# Minibinder against a Hint domain-containing protein (Alphaproteobacteria)

The target is a Hint domain-containing protein from Alphaproteobacteria.

Target sequence: MPTHRYFVYTADALSFSGGSVRLSSDVDPDADRRVVSISDNDNTLDGDFTRDERGADNNQRGTVYESDGSTLARVDGDYIYNDRIYAENQIVLTGDDGSQITLYALESGGEFIGYLPTTPLSRNVNYSYETHNVINDDELTGYNRYKYWQYVGEDETDAGSYSDIEGATVVCFTPNAQVTTPEGLRRIRKLNIGDQVLTRDRGYQTVRWIYRRRLSRFDLQKNPHLAPIVFERDALGPGCPKRRFKVSPQHRILIETHMSHLLFASHAILAPAKGLANGDTVYQDQSCAPITYVHLMFDQHEVIETDGLYSESYHPGEWVLTASQTHVRQELFQIFPELETSLSAYGPTCYPSVSVQEARLLIA

Starting binder: SELSLPQRLVAAQYDLDALEPVIQAEGRRQGVEMKEQDADRTIDELEDIIDRANRLGDLTDEELGEALERALNAAIERKRRQ

Folding the sequences together gives this model.
Amino acid sequence: MPTHRYFVYTADALSFSGGSVRLSSDVDPDADRRVVSISDNDNTLDGDFTRDERGADNNQRGTVYESDGSTLARVDGDYIYNDRIYAENQIVLTGDDGSQITLYALESGGEFIGYLPTTPLSRNVNYSYETHNVINDDELTGYNRYKYWQYVGEDETDAGSYSDIEGATVVCFTPNAQVTTPEGLRRIRKLNIGDQVLTRDRGYQTVRWIYRRRLSRFDLQKNPHLAPIVFERDALGPGCPKRRFKVSPQHRILIETHMSHLLFASHAILAPAKGLANGDTVYQDQSCAPITYVHLMFDQHEVIETDGLYSESYHPGEWVLTASQTHVRQELFQIFPELETSLSAYGPTCYPSVSVQEARLLIA
Amino acid sequence: SELSLPQRLVAAQYDLDALEPVIQAEGRRQGVEMKEQDADRTIDELEDIIDRANRLGDLTDEELGEALERALNAAIERKRRQ
Repeated sequence: MPTHRYFVYTADALSFSGGSVRLSSDVDPDADRRVVSISDNDNTLDGDFTRDERGADNNQRGTVYESDGSTLARVDGDYIYNDRIYAENQIVLTGDDGSQITLYALESGGEFIGYLPTTPLSRNVNYSYETHNVINDDELTGYNRYKYWQYVGEDETDAGSYSDIEGATVVCFTPNAQVTTPEGLRRIRKLNIGDQVLTRDRGYQTVRWIYRRRLSRFDLQKNPHLAPIVFERDALGPGCPKRRFKVSPQHRILIETHMSHLLFASHAILAPAKGLANGDTVYQDQSCAPITYVHLMFDQHEVIETDGLYSESYHPGEWVLTASQTHVRQELFQIFPELETSLSAYGPTCYPSVSVQEARLLIA
Repeated sequence: SELSLPQRLVAAQYDLDALEPVIQAEGRRQGVEMKEQDADRTIDELEDIIDRANRLGDLTDEELGEALERALNAAIERKRRQ
């Protein structure tokens, strides 16, 4: 049964006032966040259907940890350990900077655990919000579906999906992509911490952290949104890439075309690979063939060349809120301790980025 | 008893680090030293076959294993002639 791990904001991390919410000015990442481990047999983070819990089935179970992801946390004095867990509410945030974030208010047995965000909230941004009950009718049959329709007429939204929550944070290379080192071309799978890799803008930079995540056939069947985007040879122009190249869907590719300047007022932008898909030479591989994804991280966010494509290195702020592997997060904090106290301490992305929808304008 | 070469290639098809020692061991068995660069090139050729098989879905494991074995043997023979 798949297990999903997330950071959640505790109640004290968020300040709700007058139809607005923001991060509290004194957020403590150790005290104002928890890690929730959710085991579920499907891709749907179900809500609390009725007081009898029939729609939030016994297969959606959670354990709540302190921010270290391994010490059980007390939630209102109790431990939550392999207990039924559900999304009580979906809260849609719209920031005054134009950003949109969804929070899922997680509960177990009526006890509030925290807010699971699709993207981390930014400091000093005020968000307007709308709150919706979360329900999932896909698992309802017969009499329970009938009762659901009698209930739904009051307030409803679609259940959250683990794939949507997780898709926002996965930025990875595949192992056989090649980078340039002082000793020549090297496969990413052969890199070690301490190796030097040629970056677009800063010469050779030292690899500070490498993380590998294997996705099985079963993982991909449950999470089809995580399937790699494939760039066939020359898909973006001659030599770009020089051979078939695969990345995770949210991995951003540097685009330096006349059209990028025209549309976005920048000679170079970072476009998510999923937004560049054309169904022909750039496509998402639906075979569910197992794959290993590799994060590469440097002292700063970099762009590196892989097989004739320029694309981004890992930016750790997004990883922290995913919390998918607590021991990995702890390793990262040992290398970059400033990230434990400030998600922005790593610095900004090195180029402006565009959304998946904006990236689609480049292929139109 | 023990897995055949085609079966070992199929078993390692999704773990490129597992493919490298299989390639190098078979090169040694055939009297050809497959250095890291030779193994990497061979992995590229095997990966192309694996990707095509997965996309098209038209090979059994046995047929895939035979195709991978033929490609490996061709790569070893090319190295022998150098």

Both the structures and the calls of better or worse binding are computed predictions, not measurements.

## Helix 3 beside Arg186 to Lys190

Trial 1 makes the substitutions M34F/D40N in the starting design, which is the first parent; after that, the parent is always the best design so far. Binder Met34 lies in the loop before helix 3 and has no steady contact with the target. Binder Asp40, on helix 3, packs against target Arg187 and forms a salt bridge with target Arg189. The M34F/D40N variant shows better predicted binding, so it becomes the parent. Phe34 still makes no steady contact. Asn40 keeps the packing on Arg187 but gives up the salt bridge, and nearby binder Glu36 loses its salt bridge to target Lys190 while keeping the one to Arg186. The contacts do not explain the gain, since salt bridges are lost and none appear, and the two substitutions are not separated.

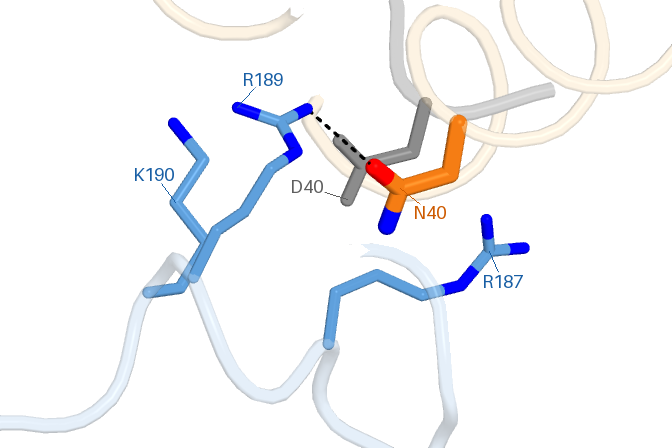
Close-up of D40N near target Arg187, Arg189 and Lys190, with the old side chain in gray, the new one in orange and the target's residues in blue. In every panel, a dashed line is a polar contact in that particular model; the text counts only contacts that most of the models share.

Trial 2 makes a single substitution, E36W. Binder Glu36 sits near the start of helix 3, where its negative charge pairs with target Arg186. Binder with E36W: a far weaker predicted hit than the parent, which stays in place. The model no longer settles on a binding pose it trusts, so there are no new contacts to read. A likely reason is that tryptophan, though large and aromatic, has no negative charge to offer a strongly positive patch.

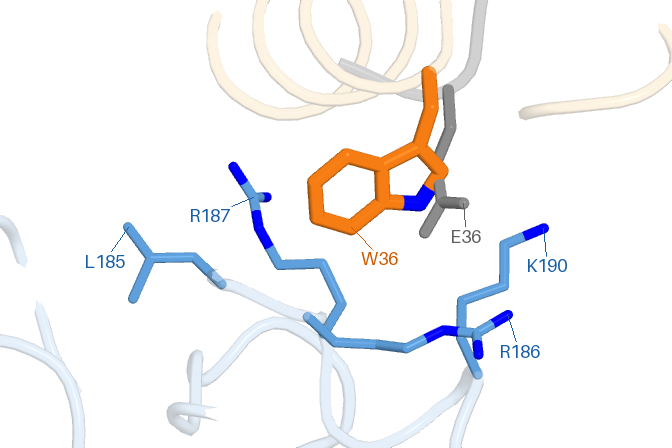
Close-up of E36W laid onto the earlier design's pose, with target Leu185, Arg186, Arg187 and Lys190.

## Helix 2 and its neighbors on helix 3

Trial 3 combines D17K/R55L. Binder Asp17, on helix 2, forms a salt bridge with target Arg189. Binder Arg55, toward the far end of helix 3, hydrogen-bonds to target Tyr283 and packs against it. Relative to the parent, D17K/R55L makes the predicted interaction with the target much weaker, and it is not carried forward. No reliable placement of the binder remains. Lys17 would put a positive charge where a negative one met an arginine, and Leu55 cannot form a side-chain hydrogen bond. Either change could plausibly hurt, and the trial does not say which matters more.

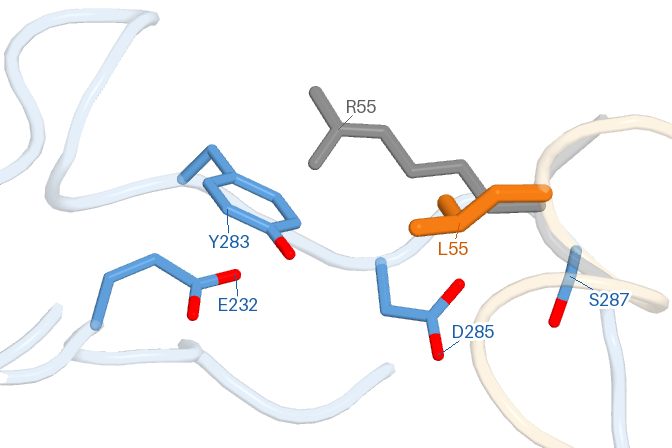
Close-up of R55L laid onto the earlier design's pose, with target Glu232, Tyr283, Asp285 and Ser287.

Trial 4 combines L16N/E36G. Binder Leu16, at the start of helix 2, packs on target Asn176 and Arg189; binder Glu36 holds its salt bridge to target Arg186. Taken as a pair, these substitutions may well bind the target far less tightly than the parent, according to the prediction, and the parent stands. The modelled complex loses its defined pose. Asn16 is smaller in nonpolar surface and more polar than leucine, while Gly36 has no side chain at all to replace the lost charge. The E36W result makes the loss at position 36 a plausible contributor, but the share due to position 16 stays open.

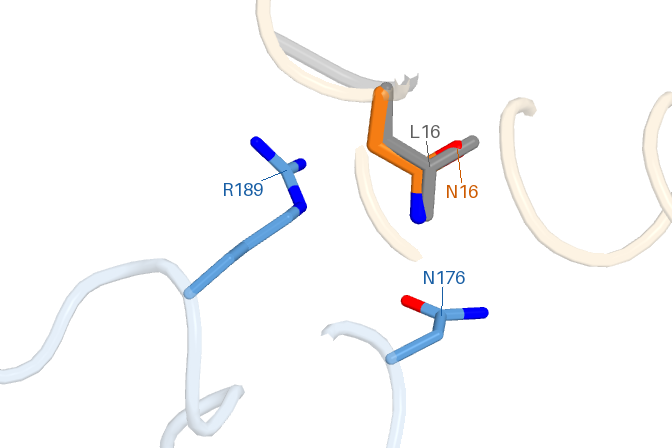
Close-up of L16N laid onto the earlier design's pose, with target Asn176 and Arg189.

Trial 5 combines E20Q/Q37F. Binder Glu20, on helix 2, forms salt bridges with target Arg189 and Lys190. Binder Gln37, on helix 3, only brushes target Leu185. The E20Q/Q37F variant shows far poorer predicted binding, and the parent is kept. Again the binder has no dependable position on the target. Gln20 is close to glutamate in size but neutral, so losing the charge that faces two basic residues is a reasonable suspect. Phe37 changes at the same time, so the blame cannot be assigned.

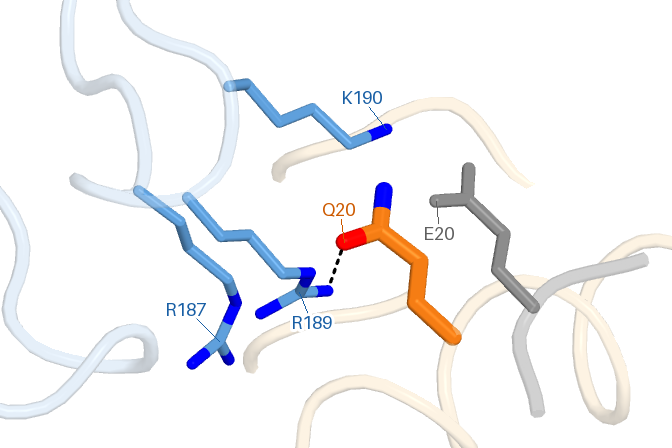
Close-up of E20Q with target Arg187, Arg189 and Lys190.

## The acidic face of helix 3

Trial 6 makes one substitution, D44E. Binder Asp44 lies midway along the contact face of helix 3. It hydrogen-bonds to target Asn176 and forms salt bridges with target Arg187 and Arg243. Binder with D44E: a far weaker hit than the parent in the prediction, and it is set aside. The complex cannot be placed with confidence. Glutamate carries the same charge as aspartate but is one carbon longer, so charge alone does not account for the result; the extra length probably fits poorly among these three partners.

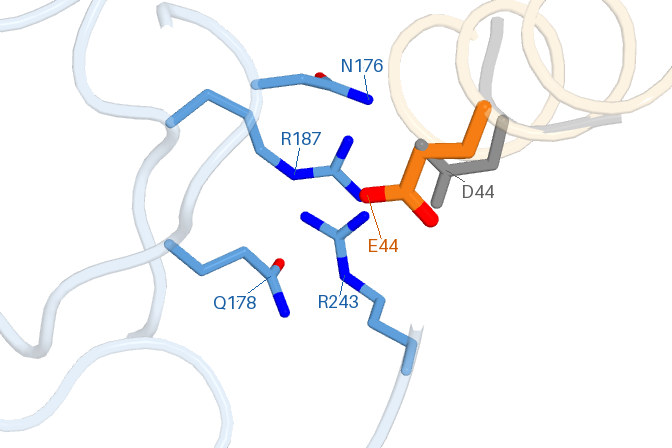
Close-up of D44E laid onto the earlier design's pose, with target Asn176, Gln178, Arg187 and Arg243.

Trial 7 combines D44Q/E47R. Binder Asp44 has the contacts just described, and binder Glu47, one helical turn along, hydrogen-bonds to target Asn176. Relative to the parent, D44Q/E47R makes the interaction with the target much weaker, as modelled, so the parent is unchanged. No trustworthy pose survives. Gln44 is neutral as well as longer than aspartate, and Arg47 brings a positive charge toward a basic surface. Both probably work against binding, though their effects are not separated here.

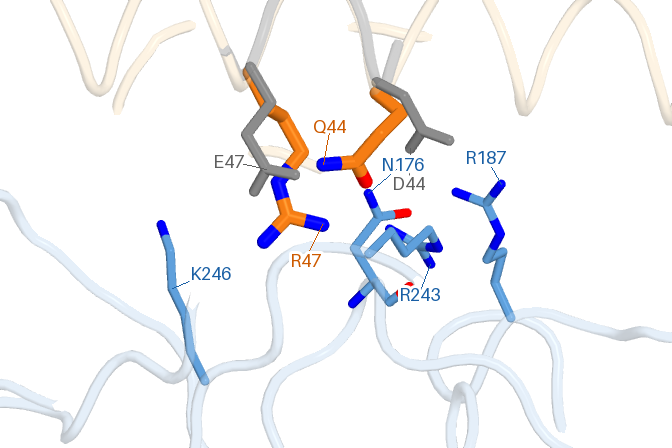
Close-up of D44Q and E47R laid onto the earlier design's pose, with target Asn176, Arg187, Arg243 and Lys246.

Trial 8 combines E20K/D51G. Binder Glu20 bridges target Arg189 and Lys190 from helix 2, and binder Asp51, farther along helix 3, forms salt bridges with target Arg244 and Lys246. As a pair, E20K/D51G may well bind the target far less tightly than the parent, on the computed evidence, and it goes no further. The predicted arrangement falls apart. Lys20 reverses a charge and Gly51 removes one, so the likely cause is repulsion, lost attraction or both.

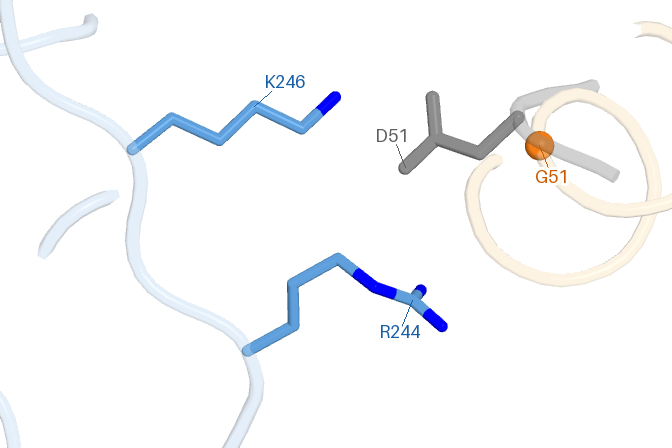
Close-up of D51G laid onto the earlier design's pose, with target Arg244 and Lys246.

## Position 16 beside Asn176 and Arg189

Trial 9 returns to position 16 with a single substitution, L16F. Binder Leu16 packs on target Asn176 and Arg189. The L16F variant shows better predicted binding and becomes the new parent. Phe16 packs on the same two residues, and binder Glu36 now also packs on target Lys190. The probable advantage is size: the larger aromatic ring can cover more of the same surface while staying nonpolar.

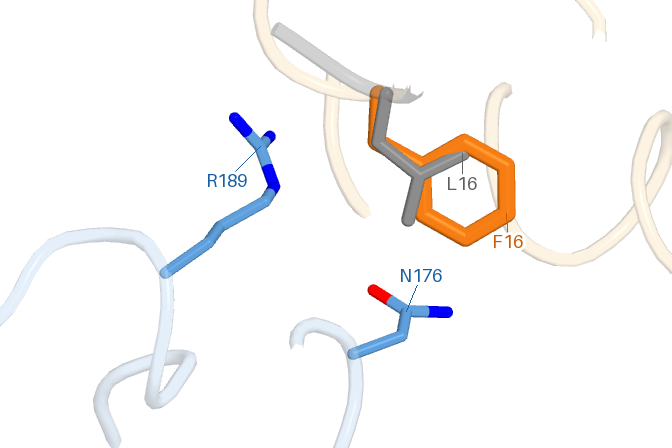
Close-up of L16F with target Asn176 and Arg189.

Trial 10 combines F16G/E36H in that new parent. Binder Phe16 packs on target Asn176 and Arg189, while binder Glu36 pairs with target Arg186 and packs on Lys190. Binder with F16G/E36H: a far weaker predicted hit than the parent, which remains. The model finds no convincing way to dock it. Gly16 leaves nothing to pack, and histidine lacks glutamate's negative charge, so both changes are likely to cost something.

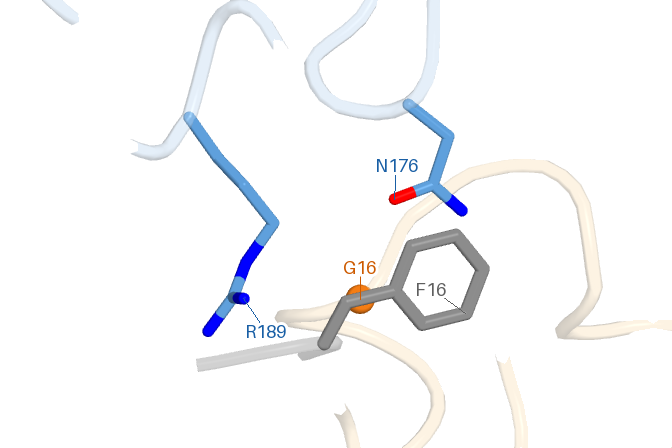
Close-up of F16G with target Asn176 and Arg189.

## Helix 1, helix 4 and the loop before helix 3

Trial 11 combines V10F/P21A/K35T. Binder Val10 is on helix 1, Pro21 on helix 2 and Lys35 in the loop before helix 3; none has a steady target contact. Relative to the parent, V10F/P21A/K35T makes the predicted interaction stronger, and all three substitutions are carried forward. The new residues do not touch the target steadily either, and Glu36 loses its packing on Lys190. The contacts therefore offer no explanation. An effect on the binder's own fold is possible, but nothing here tests it or singles out one substitution.

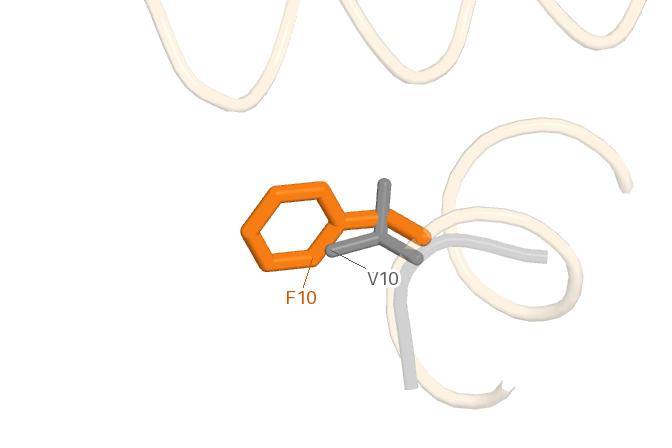
Close-up of V10F, with no target residue close enough to be drawn.

Trial 12 combines T42V/A74R. Binder Thr42 is on helix 3 and Ala74 on helix 4, both without steady target contacts. As a pair, T42V/A74R may well bind the target about as tightly as the parent, by prediction, and the parent is retained. Val42 and Arg74 stay clear of the target. Binder Gln37 gains a side-chain hydrogen bond to the backbone of target Leu185, yet this brings no visible benefit.

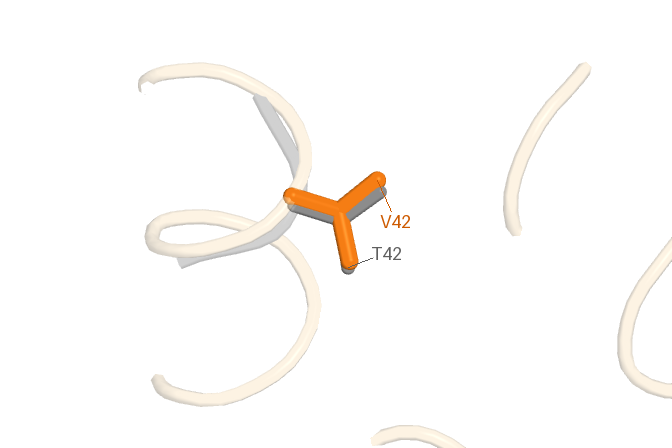
Close-up of T42V, with no target residue close enough to be drawn.

Trial 13 combines Q13R/E62F. Binder Gln13, on helix 1, and Glu62, on helix 4, make no steady target contact. The Q13R/E62F variant shows essentially unchanged predicted binding, so the parent stays. Phe62 remains out of contact, while Arg13 comes near target Arg217. Two like charges should repel, but any penalty is too small to show, or is offset.

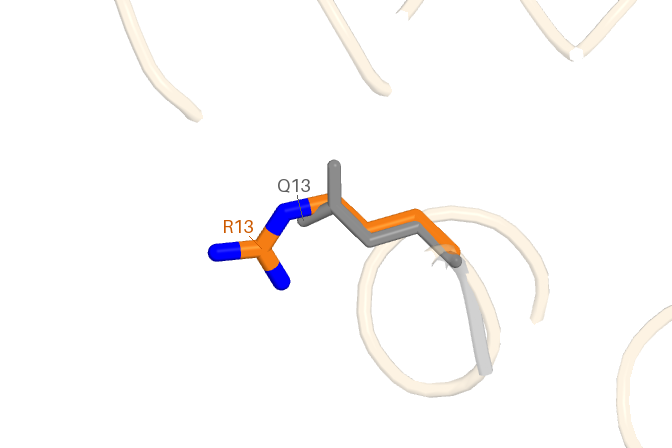
Close-up of Q13R, with no target residue close enough to be drawn.

Trial 14 combines Q13R/E62F/N73D, again in the same parent. The first two positions are as before, and binder Asn73, on helix 4, also lacks a steady target contact. Binder with Q13R/E62F/N73D: a predicted hit comparable to the parent, which is not replaced. Arg13 again lies close to Arg217, and Asp73 touches nothing steadily. That fits a position too far from the interface for its charge to matter much.

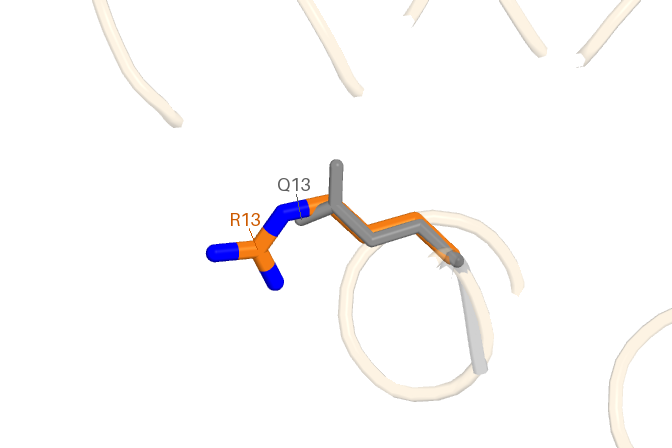
Close-up of Q13R in the Q13R/E62F/N73D variant, with no target residue close enough to be drawn.

## The best design and its whole interface

The overall best is the parent from trial 11, carrying V10F, L16F, P21A, M34F, K35T and D40N. It is predicted to bind far better than the starting design, with a confidently modelled interface. In it, binder Asn40 hydrogen-bonds to target Arg189, and binder Glu47 adds a salt bridge to target Lys246.

Final binder: SELSLPQRLFAAQYDFDALEAVIQAEGRRQGVEFTEQDANRTIDELEDIIDRANRLGDLTDEELGEALERALNAAIERKRRQ

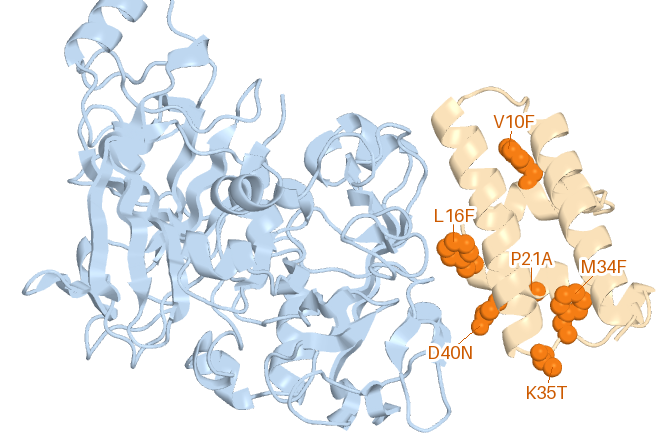
The whole final complex, with the target in pale blue, the binder in pale orange and the side chains that differ from the start as orange spheres.

## What this target wants from a binder

The target presents a basic surface, and the predictions favor answering it with acids on helices 2 and 3. The clearest cases are positions 36 and 44, where single substitutions isolate the effect. Glu36 should keep its negative charge, and position 44 favors aspartate specifically, since even glutamate fares far worse. Acids at 17, 20, 47 and 51 also look valuable, but they were changed only alongside other residues, so their individual weight is uncertain. Asp48, which pairs with target Arg244, is untested.

More negative charge is not always better: asparagine at 40 is compatible with improved predicted binding, although it arrived together with M34F.

Position 16 favors a large nonpolar side chain, with phenylalanine ahead of leucine. Arg55 may be worth keeping for target Tyr283, but its only test also changed Asp17. Tyr14, untested, hydrogen-bonds through its backbone to target Arg214 and packs on Ala289 and Pro290.

What the predictions advise against is putting lysine or arginine in place of the interface acids, or trimming contact residues to glycine. Away from the contact surface, substitutions range from neutral to helpful, and the contacts alone do not foretell which.